Student: The site on our target includes a bulky tryptophan set in a helix. The target is a peptidase M13 C-terminal domain-containing protein from Tigriopus californicus, possibly just one domain of it.

Target sequence: MLDEWWDPATTEGFDERASCFVEQYSQFRVESLNVSLKGKQIQGEVIADNGGLAHAYNAYVNWVEENGEEESLPGLNLSGRQLFWTAAANVWCSKTREQFQRQNIALGVHPPPKFRVNGPLQNSPEFAKDFNCPSGTPMNPSKKCKMW

The starting binder is a 94-residue minibinder: GMEELERMVAELHRLAKQARRDGGRDPEIMRRMRELMRKIYRYLREAYESGELDDKENKDKAIRSFAIMGKAGHFFPLDQELRSMMQELFDILS

Predicted structure:
């Protein structure tokens, strides 16, 4: 099954792309705790988060092409694509006690909830396009990481 | 394969359109939407545990279902149960 998804990766290519995520996420800080994320520790789930969100967006767009644009919510001036992104953000909107956050950063394999949203969004050219984010702003950095 | 999933998702979509029209004021529609979201969650979790989502076509259907559930979730913004279900599904499908 090597030709299903092996070829773009020489091992060097895969490792270089993974290092992008490690470096990116190691720069993310939890300011209330004055700590940075451990990019190497969480890299597997970071890569999965980024790929999964991109795949879900593409599946949503393909569904819209087959079934037509959905109506916006009453009282909201958001497109269906914009609502996809806000729904993704709502999945991880939660409050977490400081001690639990410290433990998660020290030992967890996932990034904290905020960065399960903000990281993949920063790496998505589609998010930036759907919200007209100017290049170089915090949610649309010019350097983006992509594994697949 | 995923015919029951597709029926549940289509029904959720229809109810969500109805709820958008009435501003979420019909408690019976809201109850039915929540019940369907729970059923879809259980279906997808079981499909994942059984290996059914290893098939590419089934995985794509599951991801579409997840995206549609996410949009319906806008009617339940403070609901911890639904949020937890969606978080688990995201991990499963990622």
């Amino acid at each position: 099954m090597l030709d299903e998804w092996w070829d773009p990766a020489t091992t060097e290519g895969f490792d270089e792309r993974a290092s992008c995520f490690v470096e990116q996420y190691s720069q993310f800080r939890v300011e209330s705790l004055n700590v940075s994320l451990k990019g190497k520790q969480i890299q597997g789930e970071v890569i999965a988060d980024n790929g999964g969100l991109a795949h879900a967006y593409n599946a949503y767009v393909n569904w819209v092409e087959e079934n037509g644009e959905e109506e916006s919510l009453p009282g909201l001036n958001l497109s269906g694509r914009q609502l996809f992104w806000t729904a993704a953000a709502n999945v991880w909107c939660s409050k977490t006690r400081e001690q639990f956050q410290r433990q998660n950063i020290a030992l967890g394999v996932h990034p904290p909830p905020k960065f399960r949203v903000n990281g993949p969004l920063q790496n998505s050219p589609e998010f930036a396009k759907d919200f007209n984010c100017p290049s170089g702003t915090p949610m649309n950095p010019s350097k983006k990481c992509k594994m697949w | 394969g995923m015919e029951e999933l597709e029926r549940m998702v289509a029904e959720l979509h229809r109810l969500a359109k109805q709820a958008r029209r009435d501003g979420g004021r019909d408690p019976e529609i809201m109850r039915r939407m929540r019940e369907l979201m729970r059923k879809i969650y259980r279906y997808l979790r079981e499909a994942y545990e059984s290996g059914e989502l290893d098939d590419k076509e089934n995985k794509d259907k599951a991801i579409r279902s997840f995206a549609i559930m996410g949009k319906a979730g806008h009617f339940f913004p403070l609901d911890q149960e639904l949020r937890s279900m969606m978080q688990e599904l995201f991990d499963i499908l990622s």

Tutor: Every structure here, and every gain, loss or tie, is a computed estimate and not a measurement. Edits are always to the binder, and each variant is built on the running best. The starting design cannot be placed reliably on the target.

Student: For predicted binding, is the variant with H13→Y and M86→Y an upgrade or a downgrade?

Tutor: A downgrade. These positions lie in the binder's first and fourth helices. The binding mode is uncertain both before and after, so contacts cannot explain the drop. The starting design stays.

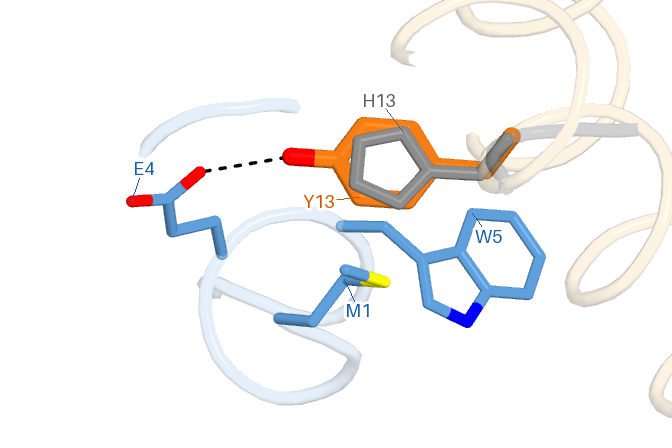
H13→Y near target M1, E4 and W5, with the old binder laid onto the new pose; the old side chain is gray, the new one orange and the target's residues blue. Throughout, dashed lines are the polar contacts of just the one model drawn; the description keeps to bonds found in a majority of the models.

Student: Should I63→Y be avoided?

Tutor: No, it greatly boosts predicted binding and becomes the running best. The binder now has a well-defined position, with Y63 on its third helix resting against target G52, H55 and A56. Glycine and alanine leave room on a helix surface, which a broad ring probably covers better than a branched isoleucine.

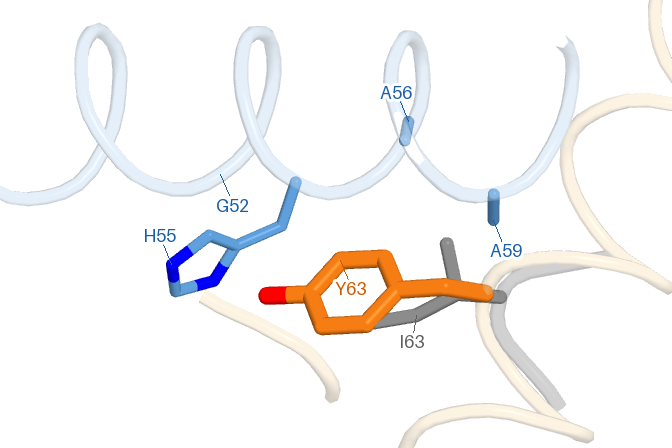
I63→Y with target G52, H55, A56 and A59.

Student: Verdict on H74→M with F90→W?

Tutor: Beneficial in the model, and both are carried forward. On the fourth helix, the binder's F90 touches target D49, G52 and L53. Its replacement, W90, reaches L53, A88, V91, W92 and R116, and hydrogen-bonds to D49. Tryptophan offers a larger surface and a ring NH, which seems to suit a greasy pocket with an acid at its edge.

On the third helix, M74 lies against target T86, A87 and N90, giving up the histidine's hydrogen bonds and its contacts with L73 and L83. Binder I68 also picks up target Y60. The two edits arrive together, so neither can take the credit alone.

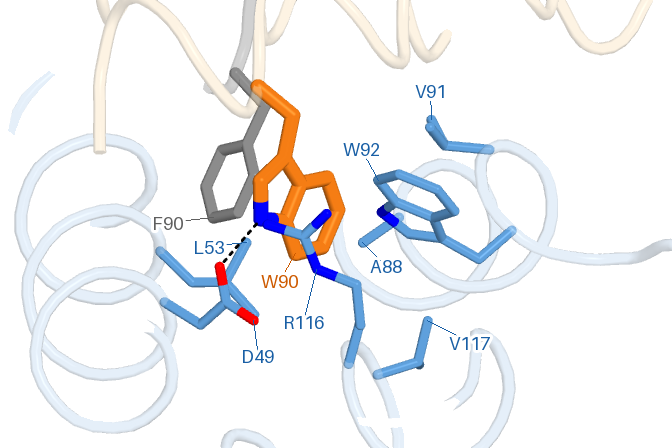
F90→W with target D49, L53, A88, V91, W92 and R116.

Student: Is this a worse binder than the running best after I68→Y and Q87→L?

Tutor: Yes, it is predicted to bind far worse, and its placement becomes unreliable. In the running best, binder I68 nestles against target Y60 and W63, while binder Q87 touches target V91 and W92 and hydrogen-bonds to the V91 backbone. Tyrosine may crowd the two rings, and leucine cannot make that bond. Either could be responsible.

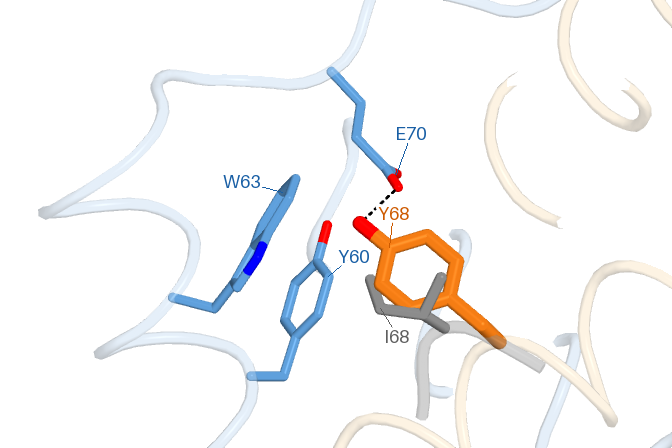
I68→Y with target Y60, W63 and E70.

Student: Do H13→F and R64→V give better predicted affinity than the running best has?

Tutor: Yes, better, and this becomes the running best. Binder F13 touches target W63 and E70, as the histidine does. On the third helix, V64 keeps the arginine's contact with W63 and adds target A59. Elsewhere, binder R20 gains a salt bridge to target E70, and binder Y63 loses target G52. Nonpolar neighbours plausibly suit the target's tryptophan, though the edits' shares cannot be separated.

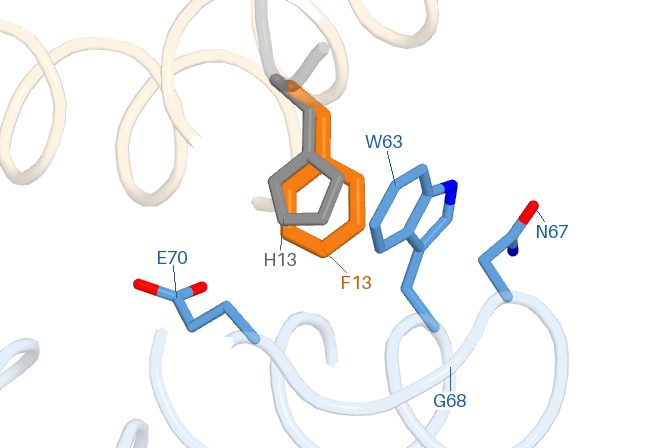
H13→F with target W63, N67, G68 and E70.

Student: Is K71→R a predicted upgrade or downgrade?

Tutor: Neither; it is a sideways move, so the lysine stays. Both side chains reach from the third helix to hydrogen-bond with target Y60, form a salt bridge with E70 and lie along Y60 and L83. Arginine trades a contact with F84 for one with E70. A long, positively charged side chain appears to be what matters.

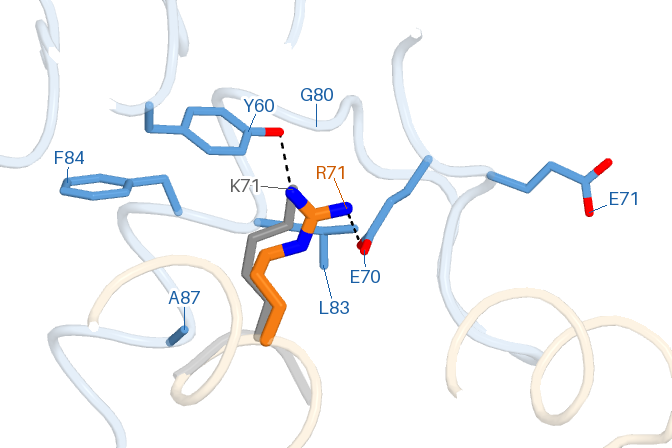
K71→R with target Y60, E70, L83 and F84.

Student: Should Q87→Y be avoided?

Tutor: Yes, predicted binding drops sharply. Tyrosine still touches target V91 and W92, but the glutamine's hydrogen bond to the V91 backbone is gone. Binder R83 loses a bond to target N90 while gaining one to that V91 backbone, binder I68 leaves target W63, and binder D91 comes close to the like-charged target E45. Binder Y63 gains target A59, but overall the ring seems to unsettle the interface.

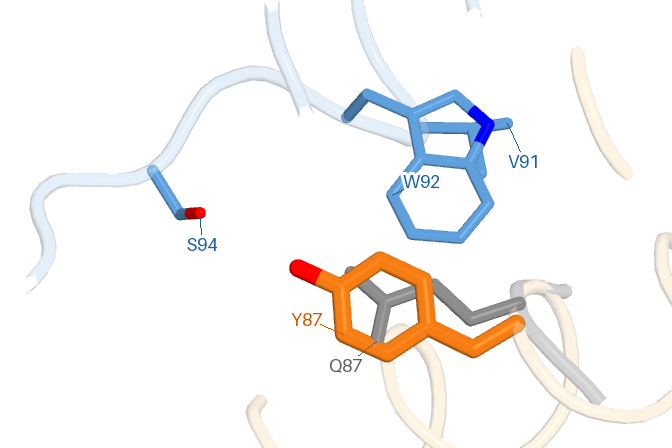
Q87→Y with target V91, W92 and S94.

Student: Verdict on F13→V?

Tutor: Neutral by prediction, so F13 stays. Valine keeps the contact with target W63 and drops E70. Binder Y63 gains target A59, and binder M74 swaps target T86 for L73. An aromatic ring apparently isn't essential at position 13.

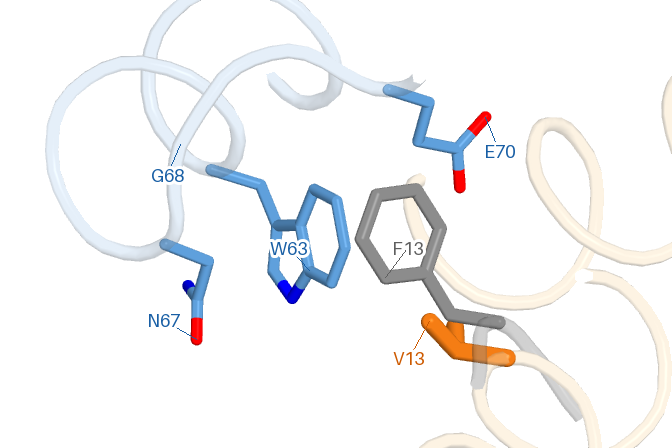
F13→V with target W63, N67, G68 and E70.

Student: Does the binder do worse than the running best after F75→R and Q87→E?

Tutor: Yes, it is expected to bind worse. Position 75, on the third helix, makes no lasting target contact with either side chain. Binder E87 touches only target W92, and binder R83 again trades a bond to target N90 for one to the V91 backbone. Glutamate has glutamine's shape but lacks the amide NH₂ to donate to a backbone carbonyl. That is a likely cause, although the edit at 75 could contribute.

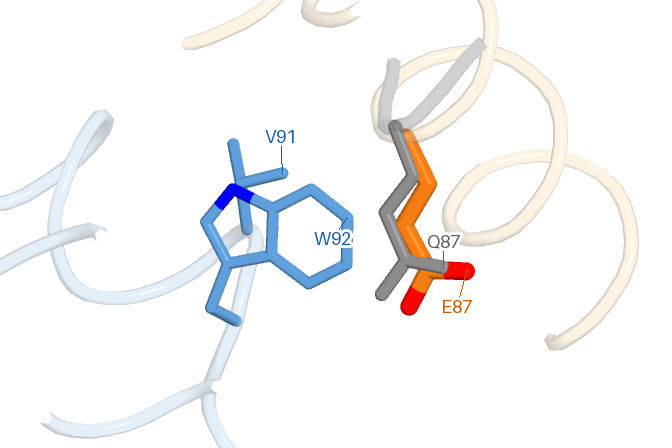
Q87→E with target V91 and W92.

Student: Does G70→Y give better computed affinity than the running best has?

Tutor: No, much poorer. The binder's G70, on the third helix, only grazes target A87. Tyrosine touches A87, A88 and V91, and binder R21 reaches target E71, but binder R83 loses a hydrogen bond to target N90. The added contacts don't explain the drop; perhaps the ring is too large for the gap between the helices.

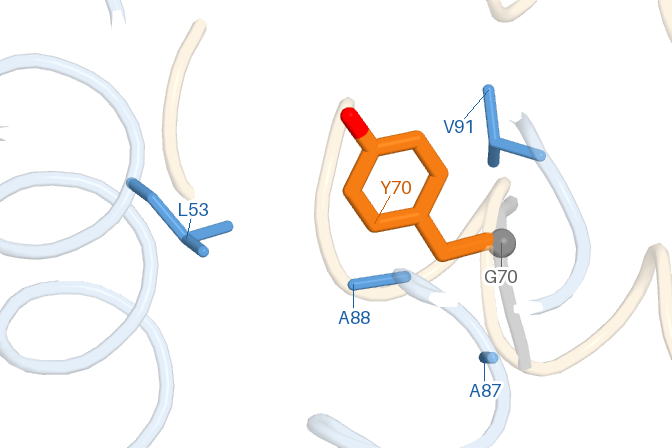
G70→Y with target L53, A87, A88 and V91.

Student: Is V64→F with G70→I an upgrade or a downgrade?

Tutor: Neither; predicted binding is about level, and the running best stands. Binder F64 adds target Y60 to A59 and W63, and binder I70 touches target F84, A87, A88 and V91. Meanwhile binder A67 and I68 both lose Y60, and I68 also loses W63. The gains and losses may cancel. Position 70 can evidently hold more than glycine, at least in this pairing.

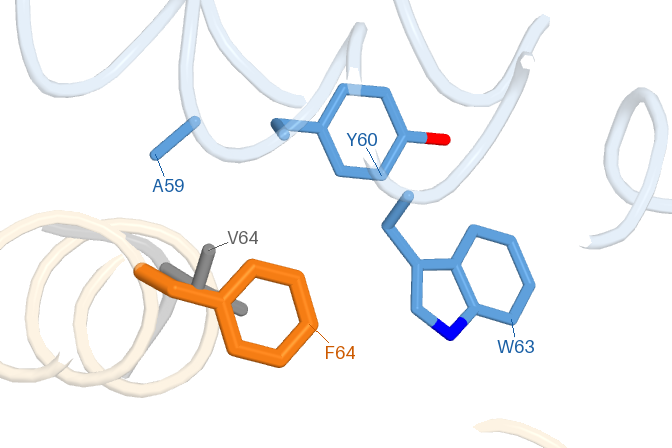
V64→F with target A59, Y60 and W63.

Student: Should K17→M with R20→L be avoided?

Tutor: Yes, modelled binding falls steeply, and the binder no longer settles in a clear position. Both residues are on its first helix. K17 only brushes target E70, but R20 forms a salt bridge with it and also rests on target L73. Removing two positive charges beside this acidic loop is the probable cost.

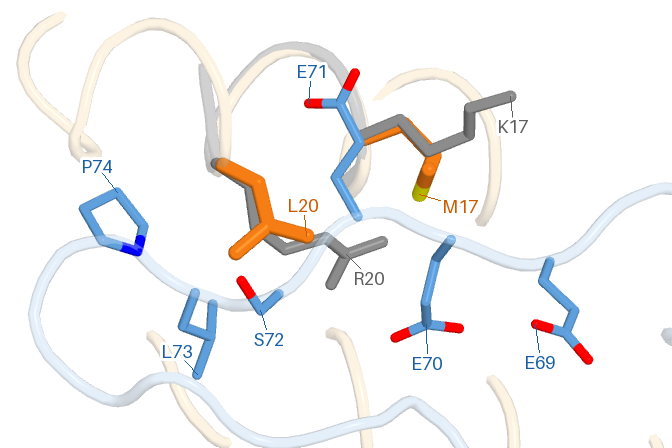
K17→M and R20→L near target E69, E70, E71 and L73, with the variant laid onto the earlier design's pose.

Student: Verdict on F75→L with Q87→F?

Tutor: Strongly detrimental in the prediction. Binder L75, like the phenylalanine it replaces, has no consistent target contact. Binder F87 touches target V91 and W92 but cannot make the backbone hydrogen bond. Binder R83 loses a bond to target N90, and binder R20 loses target L73. The resemblance to Q87→Y points toward position 87.

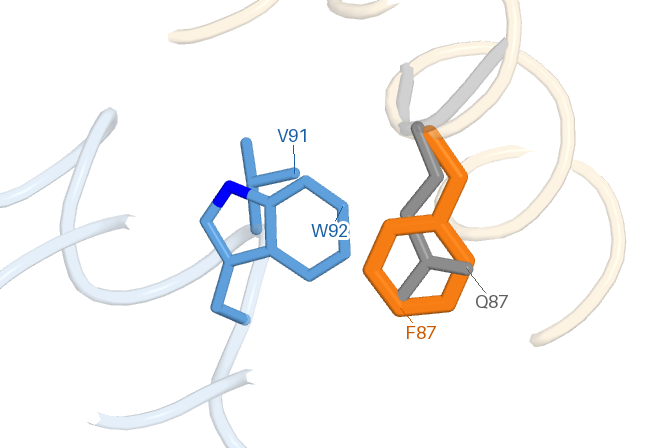
Q87→F with target V91 and W92.

Student: Is it a worse binder than the running best after K17→L and R20→V?

Tutor: Yes, far worse by prediction, with no dependable binding mode. Neither new side chain can replace the salt bridge from binder R20 to target E70. This again suggests that the loop favors charge over grease, though the two positions remain entangled.

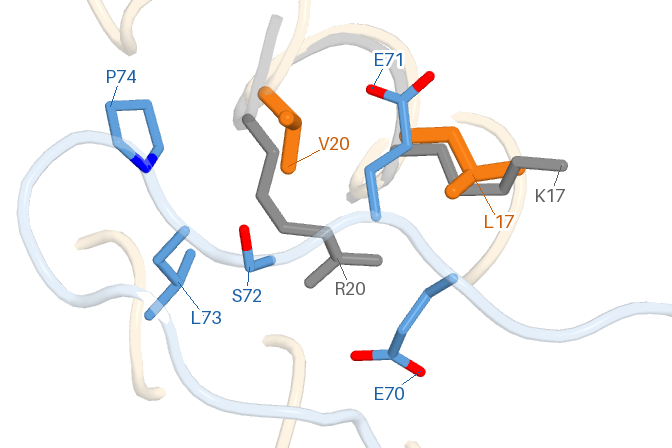
K17→L and R20→V near target E70, E71, S72 and L73, with the variant laid onto the earlier design's pose.

Student: Do F75→L and R83→Q improve predicted affinity over the running best?

Tutor: No, it is about equal, so neither is kept. Binder L75 now touches target L73. On the fourth helix, R83 hydrogen-bonds to the side chain and backbone of target N90, whereas Q83 bonds to the backbone of N90, V91 and C93. Hydrogen bonding seems to matter more here than charge. Since F75→L is tolerated in this variant, Q87→F looks more like the culprit in the earlier pair.

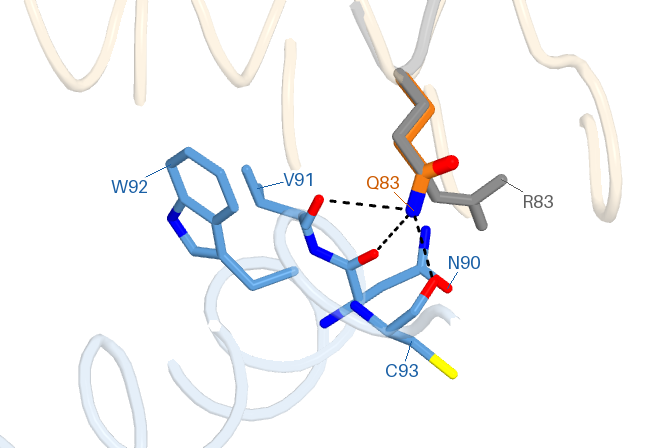
R83→Q with target N90, V91, W92 and C93.

Student: Is M74→L an upgrade or a downgrade?

Tutor: Neither; the model has it as a tie, and methionine stays. Both side chains lie against target T86, A87 and N90, so this patch appears content with either medium-sized nonpolar residue.

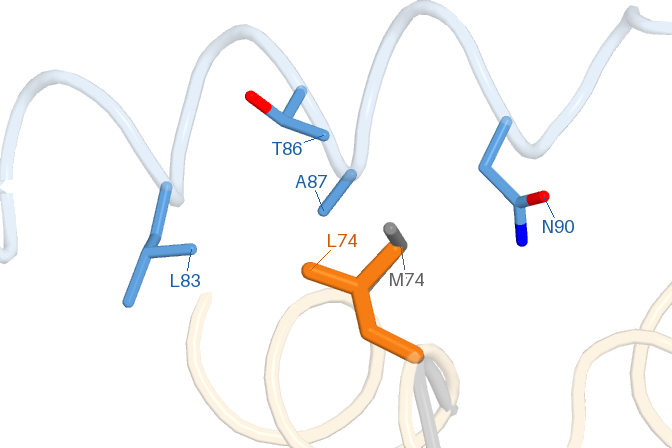
M74→L with target L83, T86, A87 and N90.

Student: Should R20→K with V64→D be avoided?

Tutor: Yes, predicted binding drops heavily and the placement becomes uncertain. Lysine keeps the charge of binder R20 but is shorter and may pair less well with target E70. Aspartate puts a negative charge where binder V64 meets target A59 and W63, which is probably costly on that nonpolar surface. The pair cannot show whether lysine alone would do.

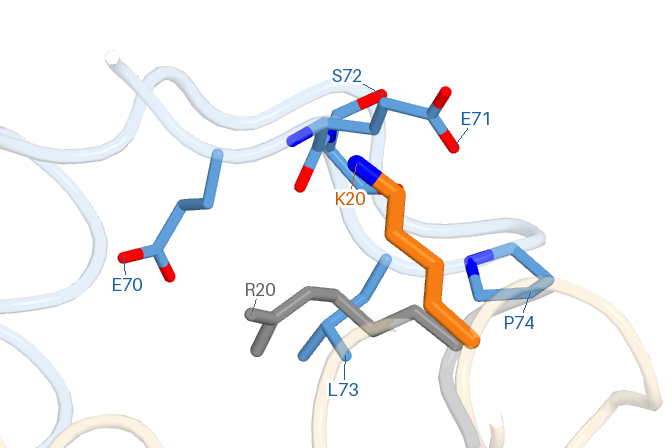
R20→K near target E70, E71, S72 and L73, with the variant laid onto the earlier design's pose.

Student: Which design is best overall?

Tutor: The one carrying H13→F, I63→Y, R64→V, H74→M and F90→W. It is predicted to bind far better than the start, with a confidently modelled interface.

Its sequence is: GMEELERMVAELFRLAKQARRDGGRDPEIMRRMRELMRKIYRYLREAYESGELDDKENKDKAYVSFAIMGKAGMFFPLDQELRSMMQELWDILS

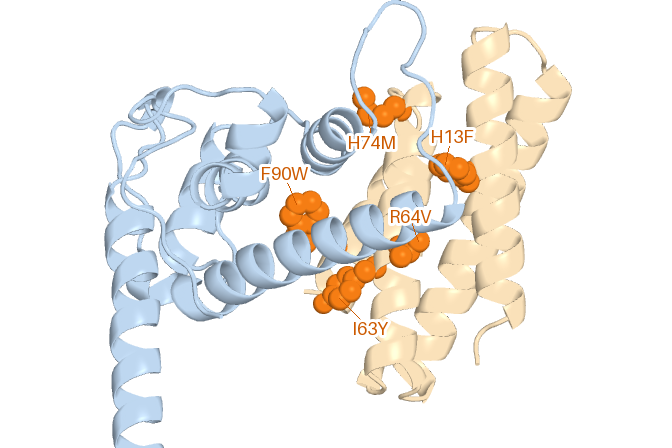
The whole final complex, with the target pale blue, the binder pale orange and the side chains that differ from the start as orange spheres.

Student: So what does this target want from a binder?

Tutor: The predictions favor a nonpolar core with well-placed polar partners around it. Binder Y63, the only edit to give a large gain on its own, lays a ring over target H55 and A56. Binder W90 sits among target L53, A88, V91 and W92 and bonds to D49. Nonpolar residues at binder 13, 64 and 68 surround target W63, with phenylalanine or valine serving at 13. Methionine or leucine suits binder 74.

On the polar side, they favor glutamine at binder 87 for the target's V91 backbone, and arginine or glutamine at binder 83 near target N90. Target E70 is met by binder R20 and by lysine or arginine at binder 71, while binder D91 pairs with target R116.

They argue against replacing Q87, putting tyrosine at binder 70, or making binder 17 and 20 both nonpolar. Tyrosine at binder 68 and aspartate at binder 64 are also suspect, though each appears only alongside another edit.